# Side-chain changes in a minibinder against an ApeA N-terminal domain-containing protein

The target, an ApeA N-terminal domain-containing protein from Hyphomicrobiales: MALLIRAKDMLKRITGVSTPWFGVSWNPPTSDRDAVRKFLAFLEDRRALFNPLPAEVEDDVISSIHMIRAECTTAVGALSEKAPGVAHVRAIGAACRRFLDEPYPTFDDIMERRRDPYFDRDESHGRLRRGTHPAGFFTALGELRAFVGIQIAMLSSLYEIDIHGDLVRILPPLMDE

The starting minibinder, 66 residues long: SRERALALLHFLRRGPIKAVREKAAELSKRLRRGEITAEEVERELYRFARENGFSYLEFWVDVFLG

The predicted pose of the binder on its target:
């Protein structure tokens, strides 16, 4: 079964509501749509974005995220300066840079601010829990994937490009209102 | 914008910290109902992040809305 999510259905996934904020007439330049299509096709080959987390090797993921960051720079250069897609591609690049530069900053915030959520009155459960590198890595990667999925959905909606294959796995899920 | 704020809140509802998920769900509901604006969502998320020391949340707010 082929995975496909149509561009016209992306807004519900992005916002959780059906309001068509793109209902106003907009026709992107053909060259900009082609640049975004090429960028999305590049992302389709990035296994780090959608492979099951237990199967991921940290060094391979880091290498792949470096490649995604570099492709963001290329895609920005191929887009018109004022193209609305520039912000979304730059957002992906910024998230990739944070992932590479900060060894799991979201995990560090969790560990610094985390109270044991299962602690009640047992003193053995009151100790601060130290995160491990693998757990922090998976948390940071999961957040990156979710964020990239939102930006992909926005690019899909803006430029009317359907999302195929494994990238569908990181798109925002449909939500009950 | 309202759409960007809804997208940010949708993202945060799937995040790793329960307190952030609950705050995001609350704000999303109020924003969809028109009880608050996107600017109010932004201010509330920054306030919430600073009060709880969630520097990662400030990053996500900046990237979506900044």
């Amino acid at each position: 079964m082929a995975l496909l999510i149509r561009a016209k259905d992306m807004l519900k996934r992005i916002t959780g509501v059906s309001t068509p904020w793109f209902g106003v007439s907009w026709n992107p330049p053909t060259s900009d749509r082609d640049a975004v299509r090429k960028f999305l096709a590049f992302l389709e080959d990035r296994r780090a974005l959608f492979n099951p987390l237990p199967a991921e090797v940290e060094d391979d993921v880091i290498s792949s995220i470096h490649m995604i960051r570099a492709e963001c720079t290329t895609a920005v250069g191929a887009l018109s300066e004022k193209a609305p897609g520039v912000a979304h591609v730059r957002a992906i690049g910024a998230a990739c840079r944070r992932f590479l530069d900060e060894p799991y900053p979201t995990f560090d915030d969790i560990m610094e601010r985390r109270r044991d959520p299962y602690f009640d009155r047992d003193e053995s459960h009151g100790r601060l829990r130290r995160g491990t590198h693998p757990a922090g890595f998976f948390t940071a990667l999961g957040e990156l994937r979710a964020f990239v999925g939102i930006q992909i959905a926005m690019l899909s909606s803006l430029y009317e490009i359907d999302i195929h294959g494994d990238l569908v796995r990181i798109l925002p899920p449909l939500m009950d209102e | 914008s309202r759409e960007r704020a809804l997208a940010l809140l949708h993202f945060l509802r799937r995040g790793p910290i329960k307190a952030v998920r609950e705050k995001a769900a609350e704000l999303s509901k109020r924003l969809r109902r028109g009880e608050i604006t996107a600017e109010e969502v932004e201010r509330e998320l920054y306030r919430f992040a600073r009060e709880n020391g969630f520097s990662y949340l400030e990053f996500w707010v900046d990237v979506f809305l900044g």

The site combines target helices and loops. It offers nonpolar surface at A91, A95, A146, F147 and I150, charged side chains at R98, D109 and E143, and loop residues such as W21, P173 and M175. The binder meets it mainly through helices 1 and 4 and their adjoining loops.

All structures and binding effects here are predicted by computation, not measured in a laboratory. Each design adds one binder mutation to the reference, meaning the best design so far.

## 1. A7->S

A7, in binder helix 1, grazes target I14, I150 and M154. The predicted verdict on A7->S is a loss, so alanine stays. The variant cannot be placed with confidence, but a hydroxyl plausibly suits these nonpolar neighbours poorly.

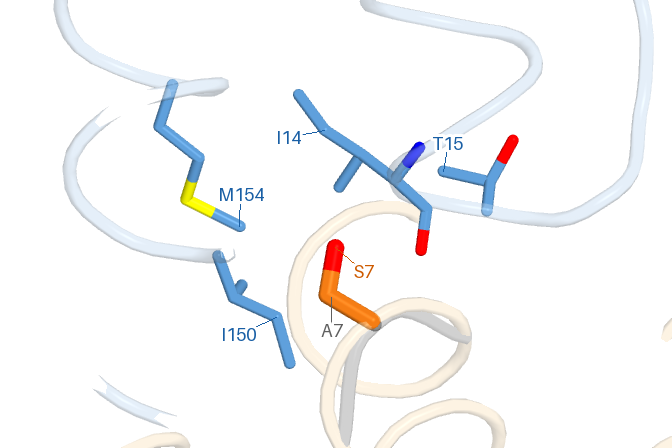
A7->S laid onto the reference pose, with the old side chain gray, the new one orange and target I14, I150 and M154 blue. The close-ups each come from a single predicted structure, whose polar contacts are dashed; the description keeps to bonds found in a majority of the models.

## 2. Y56->G

Y56, in the binder loop before helix 4, rests against target T106 and D109 and makes a backbone hydrogen bond to D109. Relative to the reference, Y56->G is predicted to benefit binding, and it is carried forward.

G56 only brushes target R98. Binder F59 gains contact with target A95, and binder W60 with target E143, while contacts with target I110 and a hydrogen bond to target R113 disappear. Removing the tyrosine may let helix 4 settle more favorably.

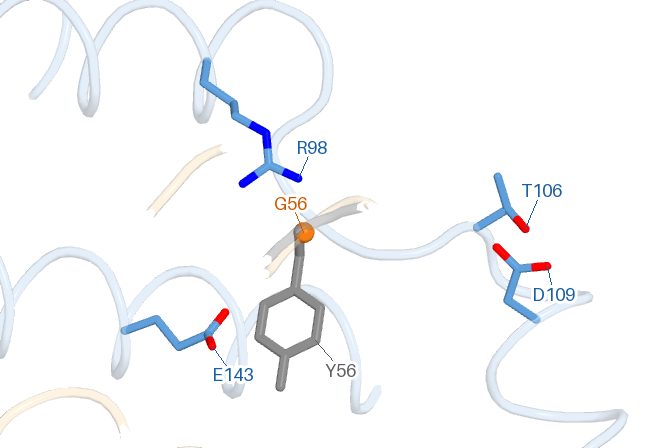
Y56->G with target R98, T106, D109 and E143.

## 3. F59->Q

F59, in binder helix 4, lies against target A95 and R98. Per the model, F59->Q probably lowers affinity sharply, so phenylalanine stays. No reliable pose emerges. Polar glutamine presumably cannot replace a ring that covers both alanine and the long arginine side chain.

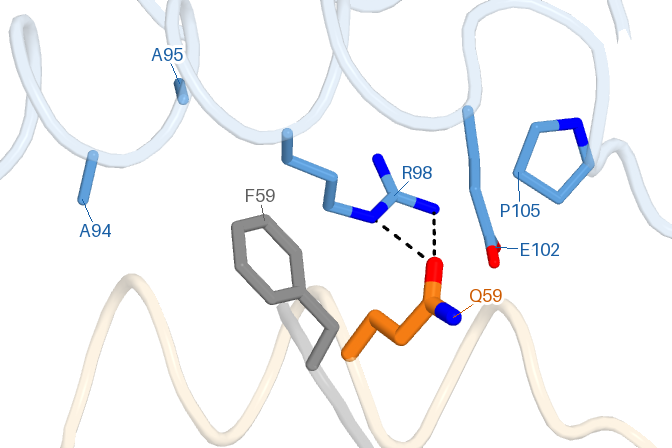
F59->Q with target A94, A95 and R98.

## 4. R2->Y

R2, near the start of binder helix 1, has no consistent target contact. R2->Y receives a neutral computed verdict, leaving the reference unchanged. Tyrosine finds no steady partner either, which probably explains the indifference.

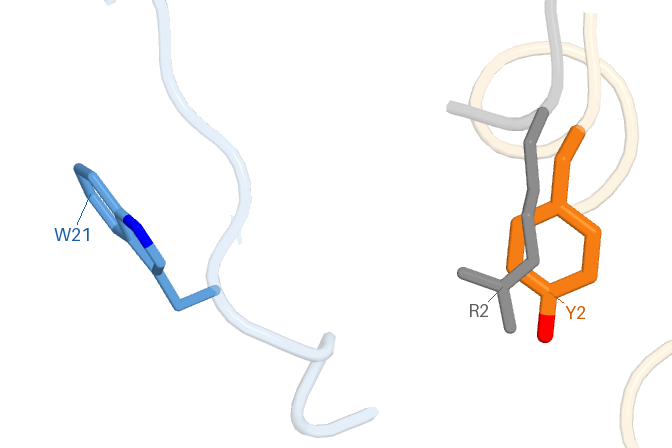
R2->Y with target W21.

## 5. E3->I

E3, in binder helix 1, touches target W21. E3->I is expected to improve binding over the reference and is adopted. Isoleucine contacts target L11, suggesting that this nonpolar patch prefers hydrocarbon to a carboxylate, which is costly to shield from water.

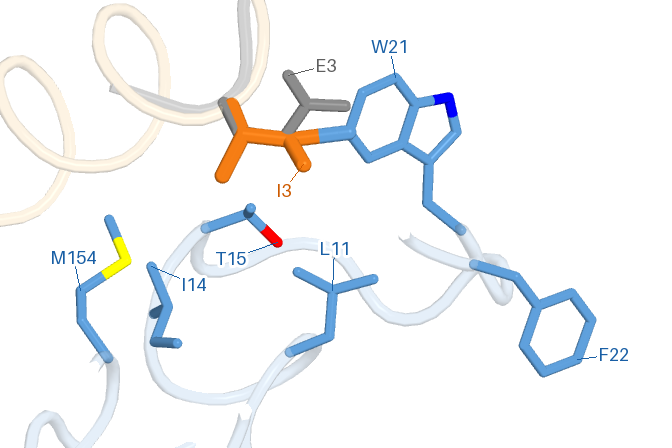
E3->I with target L11, W21 and M154.

## 6. F64->M

F64, in binder helix 4, sits against target F147 and I150. According to the model, F64->M probably boosts affinity, and this design becomes the reference.

Methionine keeps only the F147 contact, but binder I3 now reaches target M154, and binder F59 and W60 reach target A94 and A95, respectively. A less bulky side chain may allow a closer fit elsewhere.

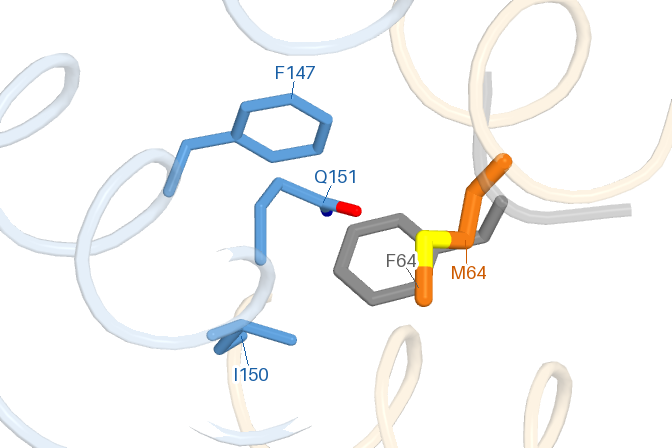
F64->M with target F147, I150 and Q151.

## 7. G56->I

Binder loop residue G56 lightly touches target R98. The predicted verdict on G56->I is neutral, so glycine remains.

Isoleucine leans on R98, and binder R13 and R32 form salt bridges with target E177, without evident net benefit. The earlier gain here therefore seems to come from losing tyrosine rather than from any special property of glycine.

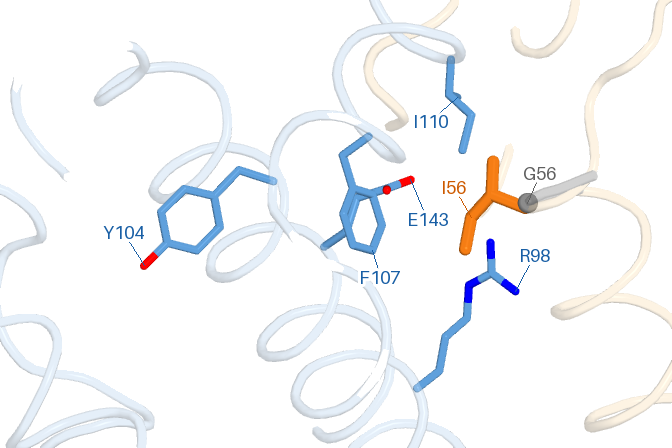
G56->I with target R98, Y104 and F107.

## 8. W60->H

W60, in binder helix 4, spans target A95, E143 and F147. Compared with the reference, W60->H is computed to be neutral for binding and is not kept. Histidine retains the F147 contact, and binder R14 gains one with target P172. A smaller ring may be enough here.

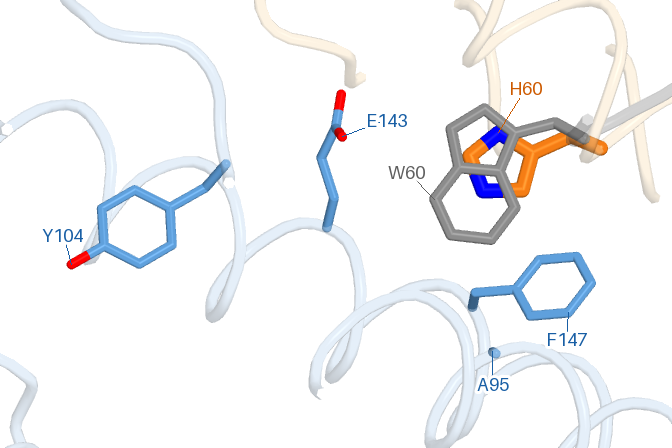
W60->H with target A95, E143 and F147.

## 9. F11->I

F11, in binder helix 1, nestles against target E143, A146, F147 and I150. Per the model, F11->I probably causes a large drop in affinity, and the reference stands. The variant's pose is uncertain. Isoleucine branches close to the backbone and likely cannot fill the space of a flat ring.

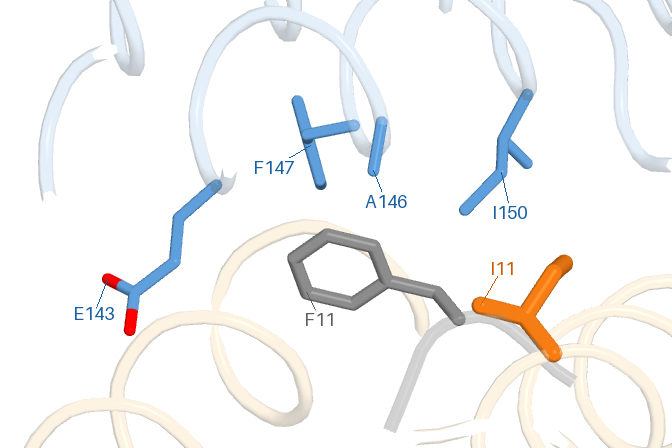
F11->I with target E143, A146, F147 and I150.

## 10. I17->V

I17, in the binder loop after helix 1, has no lasting target contact in the reference. For I17->V, the modelled verdict is neutral, so isoleucine stays. Valine is equally unengaged, so trimming a methyl group probably costs the interface little.

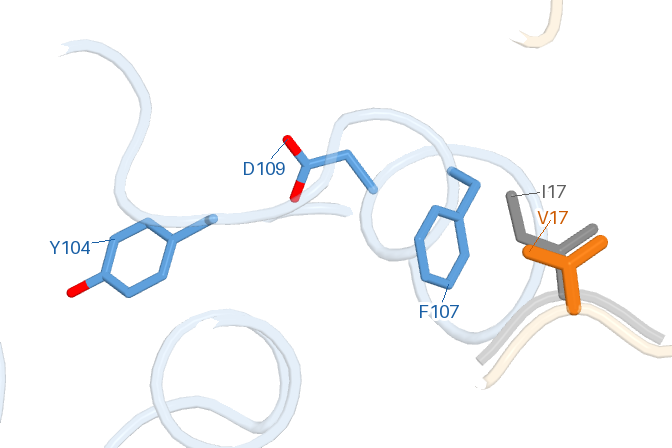
I17->V with target Y104, F107 and D109.

## 11. S55->E

S55, in the binder loop before helix 4, just reaches target R98. Relative to the reference, S55->E is predicted to help binding, and it is carried forward.

Glutamate makes no steady contact itself. Elsewhere, binder I3, A7 and H10 gain contacts with target W21, M154 and I150, respectively. Longer-range attraction to target R98 is possible, but the local contacts do not explain the gain.

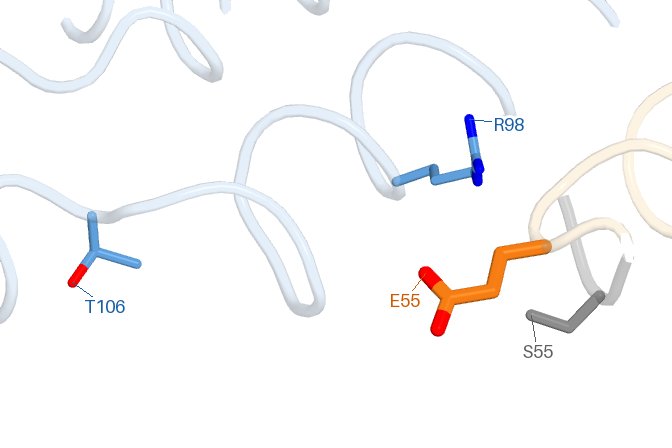
S55->E with target R98 and T106.

## 12. I3->L

I3, in binder helix 1, now touches target L11, W21 and M154. The model suggests that I3->L leaves affinity about the same, so isoleucine is retained.

Leucine keeps target L11 and M154. Binder H10 adds a hydrogen bond to the backbone of target R13, and binder R32 a salt bridge with target E177. Either aliphatic shape appears to serve this patch.

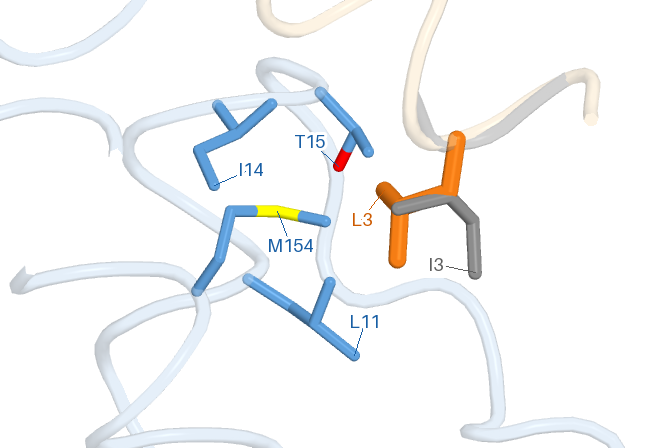
I3->L with target L11, I14 and M154, the old binder laid onto the new pose.

## 13. F11->M

The ring of binder F11 lies against target A146, F147 and I150. The computed verdict on F11->M is a large loss, and phenylalanine stays.

Methionine touches the same residues, yet binder I3, A7 and H10 lose target W21, M154 and I14, respectively. A flexible chain may brace helix 1 less well than a rigid ring.

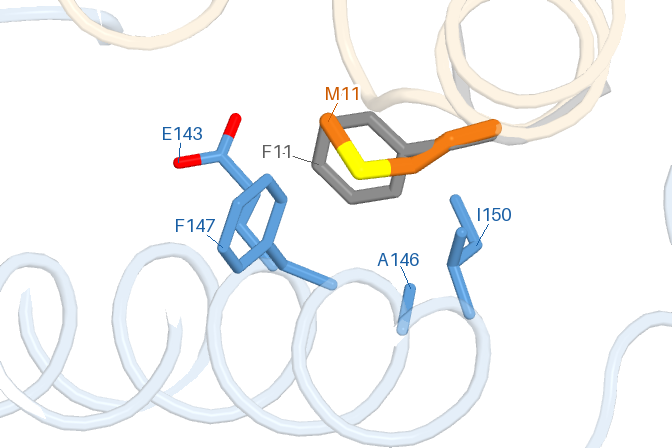
F11->M with target A146, F147 and I150.

## 14. R32->V

R32, in binder helix 2, skims target T15 and M175. Against the reference, R32->V is expected to be detrimental to binding and is dropped.

Valine grazes target V17, and the binder shifts. Helix 1 trades contacts, with binder I3 losing target W21 and binder A7 moving from target M154 to I14. Arginine may help through its charge, since it pairs with target E177 in some other designs.

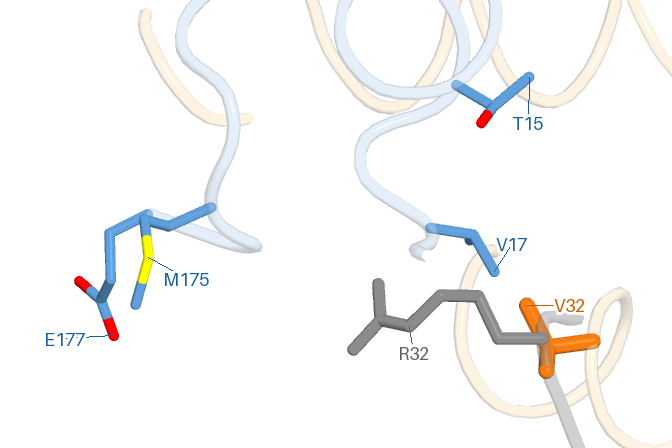
R32->V with target T15, V17, M175 and E177.

## 15. F59->A

F59, in binder helix 4, now covers target A94, A95 and R98. Per the model, F59->A probably lowers affinity greatly, so the reference holds.

Alanine keeps only R98, the pose moves, and binder H10 loses target I150, P172 and P173. Together with the glutamine result, this suggests that the large ring helps position the whole binder.

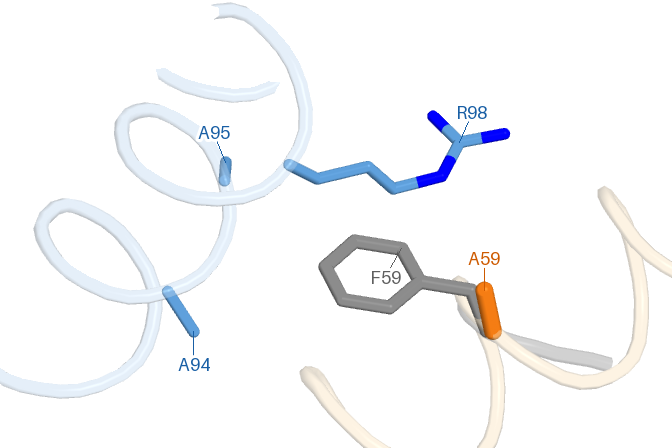
F59->A with target A94, A95 and R98.

## 16. R32->L

Binder R32 makes only glancing contact with target T15 and M175. The predicted verdict on R32->L is a loss, so arginine remains.

Leucine settles against target V17 and W21, but helix 1 rearranges its contacts, losing the same ones as with valine. New nonpolar contact apparently does not repay that disturbance or the missing charge.

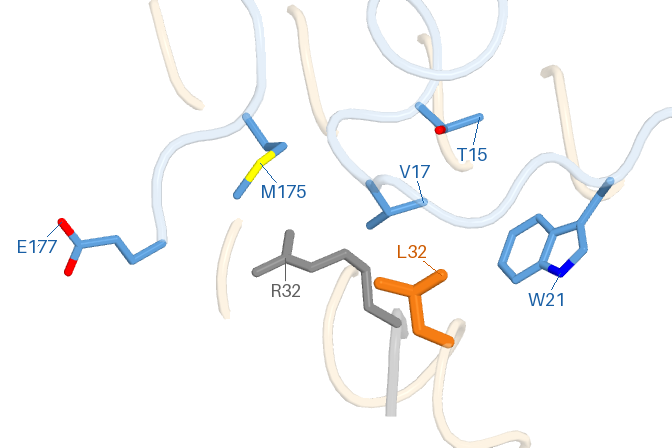
R32->L with target V17, W21 and E177.

## 17. F11->L

Binder F11 faces target A146, F147 and I150 from helix 1. Relative to the reference, F11->L is predicted to be strongly detrimental to binding and is set aside.

Leucine reaches the same partners, but binder A7, H10 and R14 lose target M154, I150 and P172, respectively. With isoleucine and methionine also faring badly, aromatic shape seems to matter beyond hydrophobicity alone.

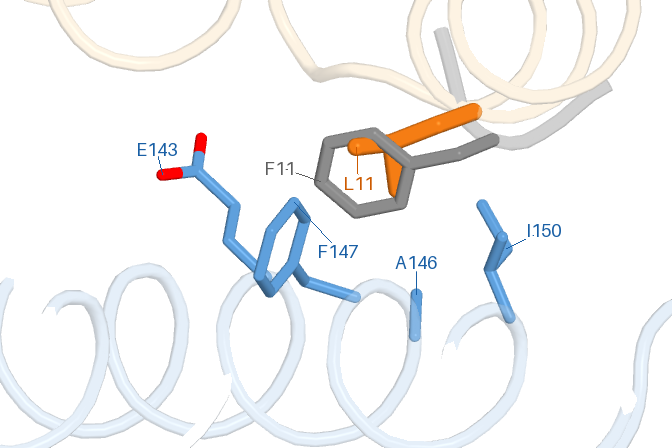
F11->L with target A146, F147 and I150.

## 18. M64->H

M64, in binder helix 4, contacts target F147. In the model, M64->H probably does not alter affinity, and methionine is kept.

Histidine holds F147 and hydrogen-bonds to target Q151, while binder H10 bonds to the backbone of target R13. These bonds may only offset the cost of taking polar groups out of water.

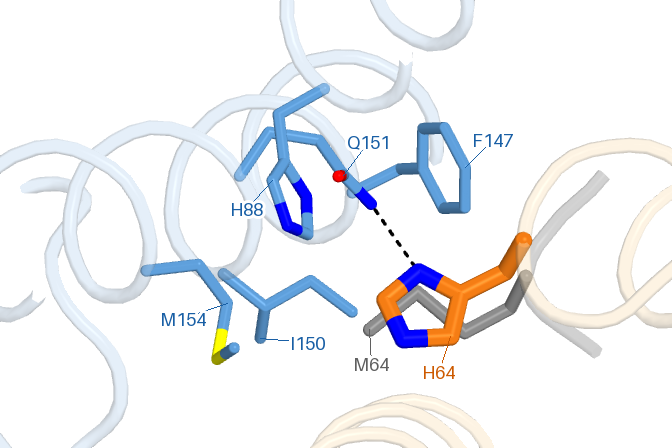
M64->H with target F147 and Q151.

## What this target wants from a binder

The best design carries E3->I + S55->E + Y56->G + F64->M. It is predicted to bind far better than the start, with a confidently modelled interface.

Its sequence: SRIRALALLHFLRRGPIKAVREKAAELSKRLRRGEITAEEVERELYRFARENGFEGLEFWVDVMLG

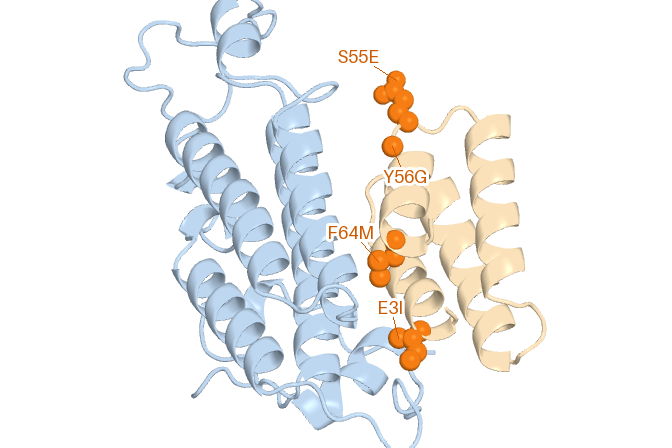
The final complex, with the target pale blue, the binder pale orange and the side chains that differ from the start as orange spheres.

The predictions favor two binder helices covering the nonpolar surface around target F147 and I150. Phenylalanine is strongly preferred at binder position 11, against target A146, F147 and I150, and at position 59, against target A94, A95 and R98. Binder H10, which hydrogen-bonds to the backbone of target P173, and binder V63, against target A91, A94 and F147, also contribute contacts, though neither is varied here.

Other binder positions allow more choice. The predictions favor isoleucine or leucine at 3, alanine over serine at 7, glutamate over serine at 55, and methionine or histidine at 64. Position 60 accepts tryptophan or histidine, and position 56 glycine or isoleucine.

They disfavor nonaromatic replacements at binder positions 11 and 59, glutamate at 3, tyrosine at 56, phenylalanine at 64, and aliphatic substitutes for binder R32. An added contact does not by itself improve predicted binding, so each mutation is best judged across the whole interface.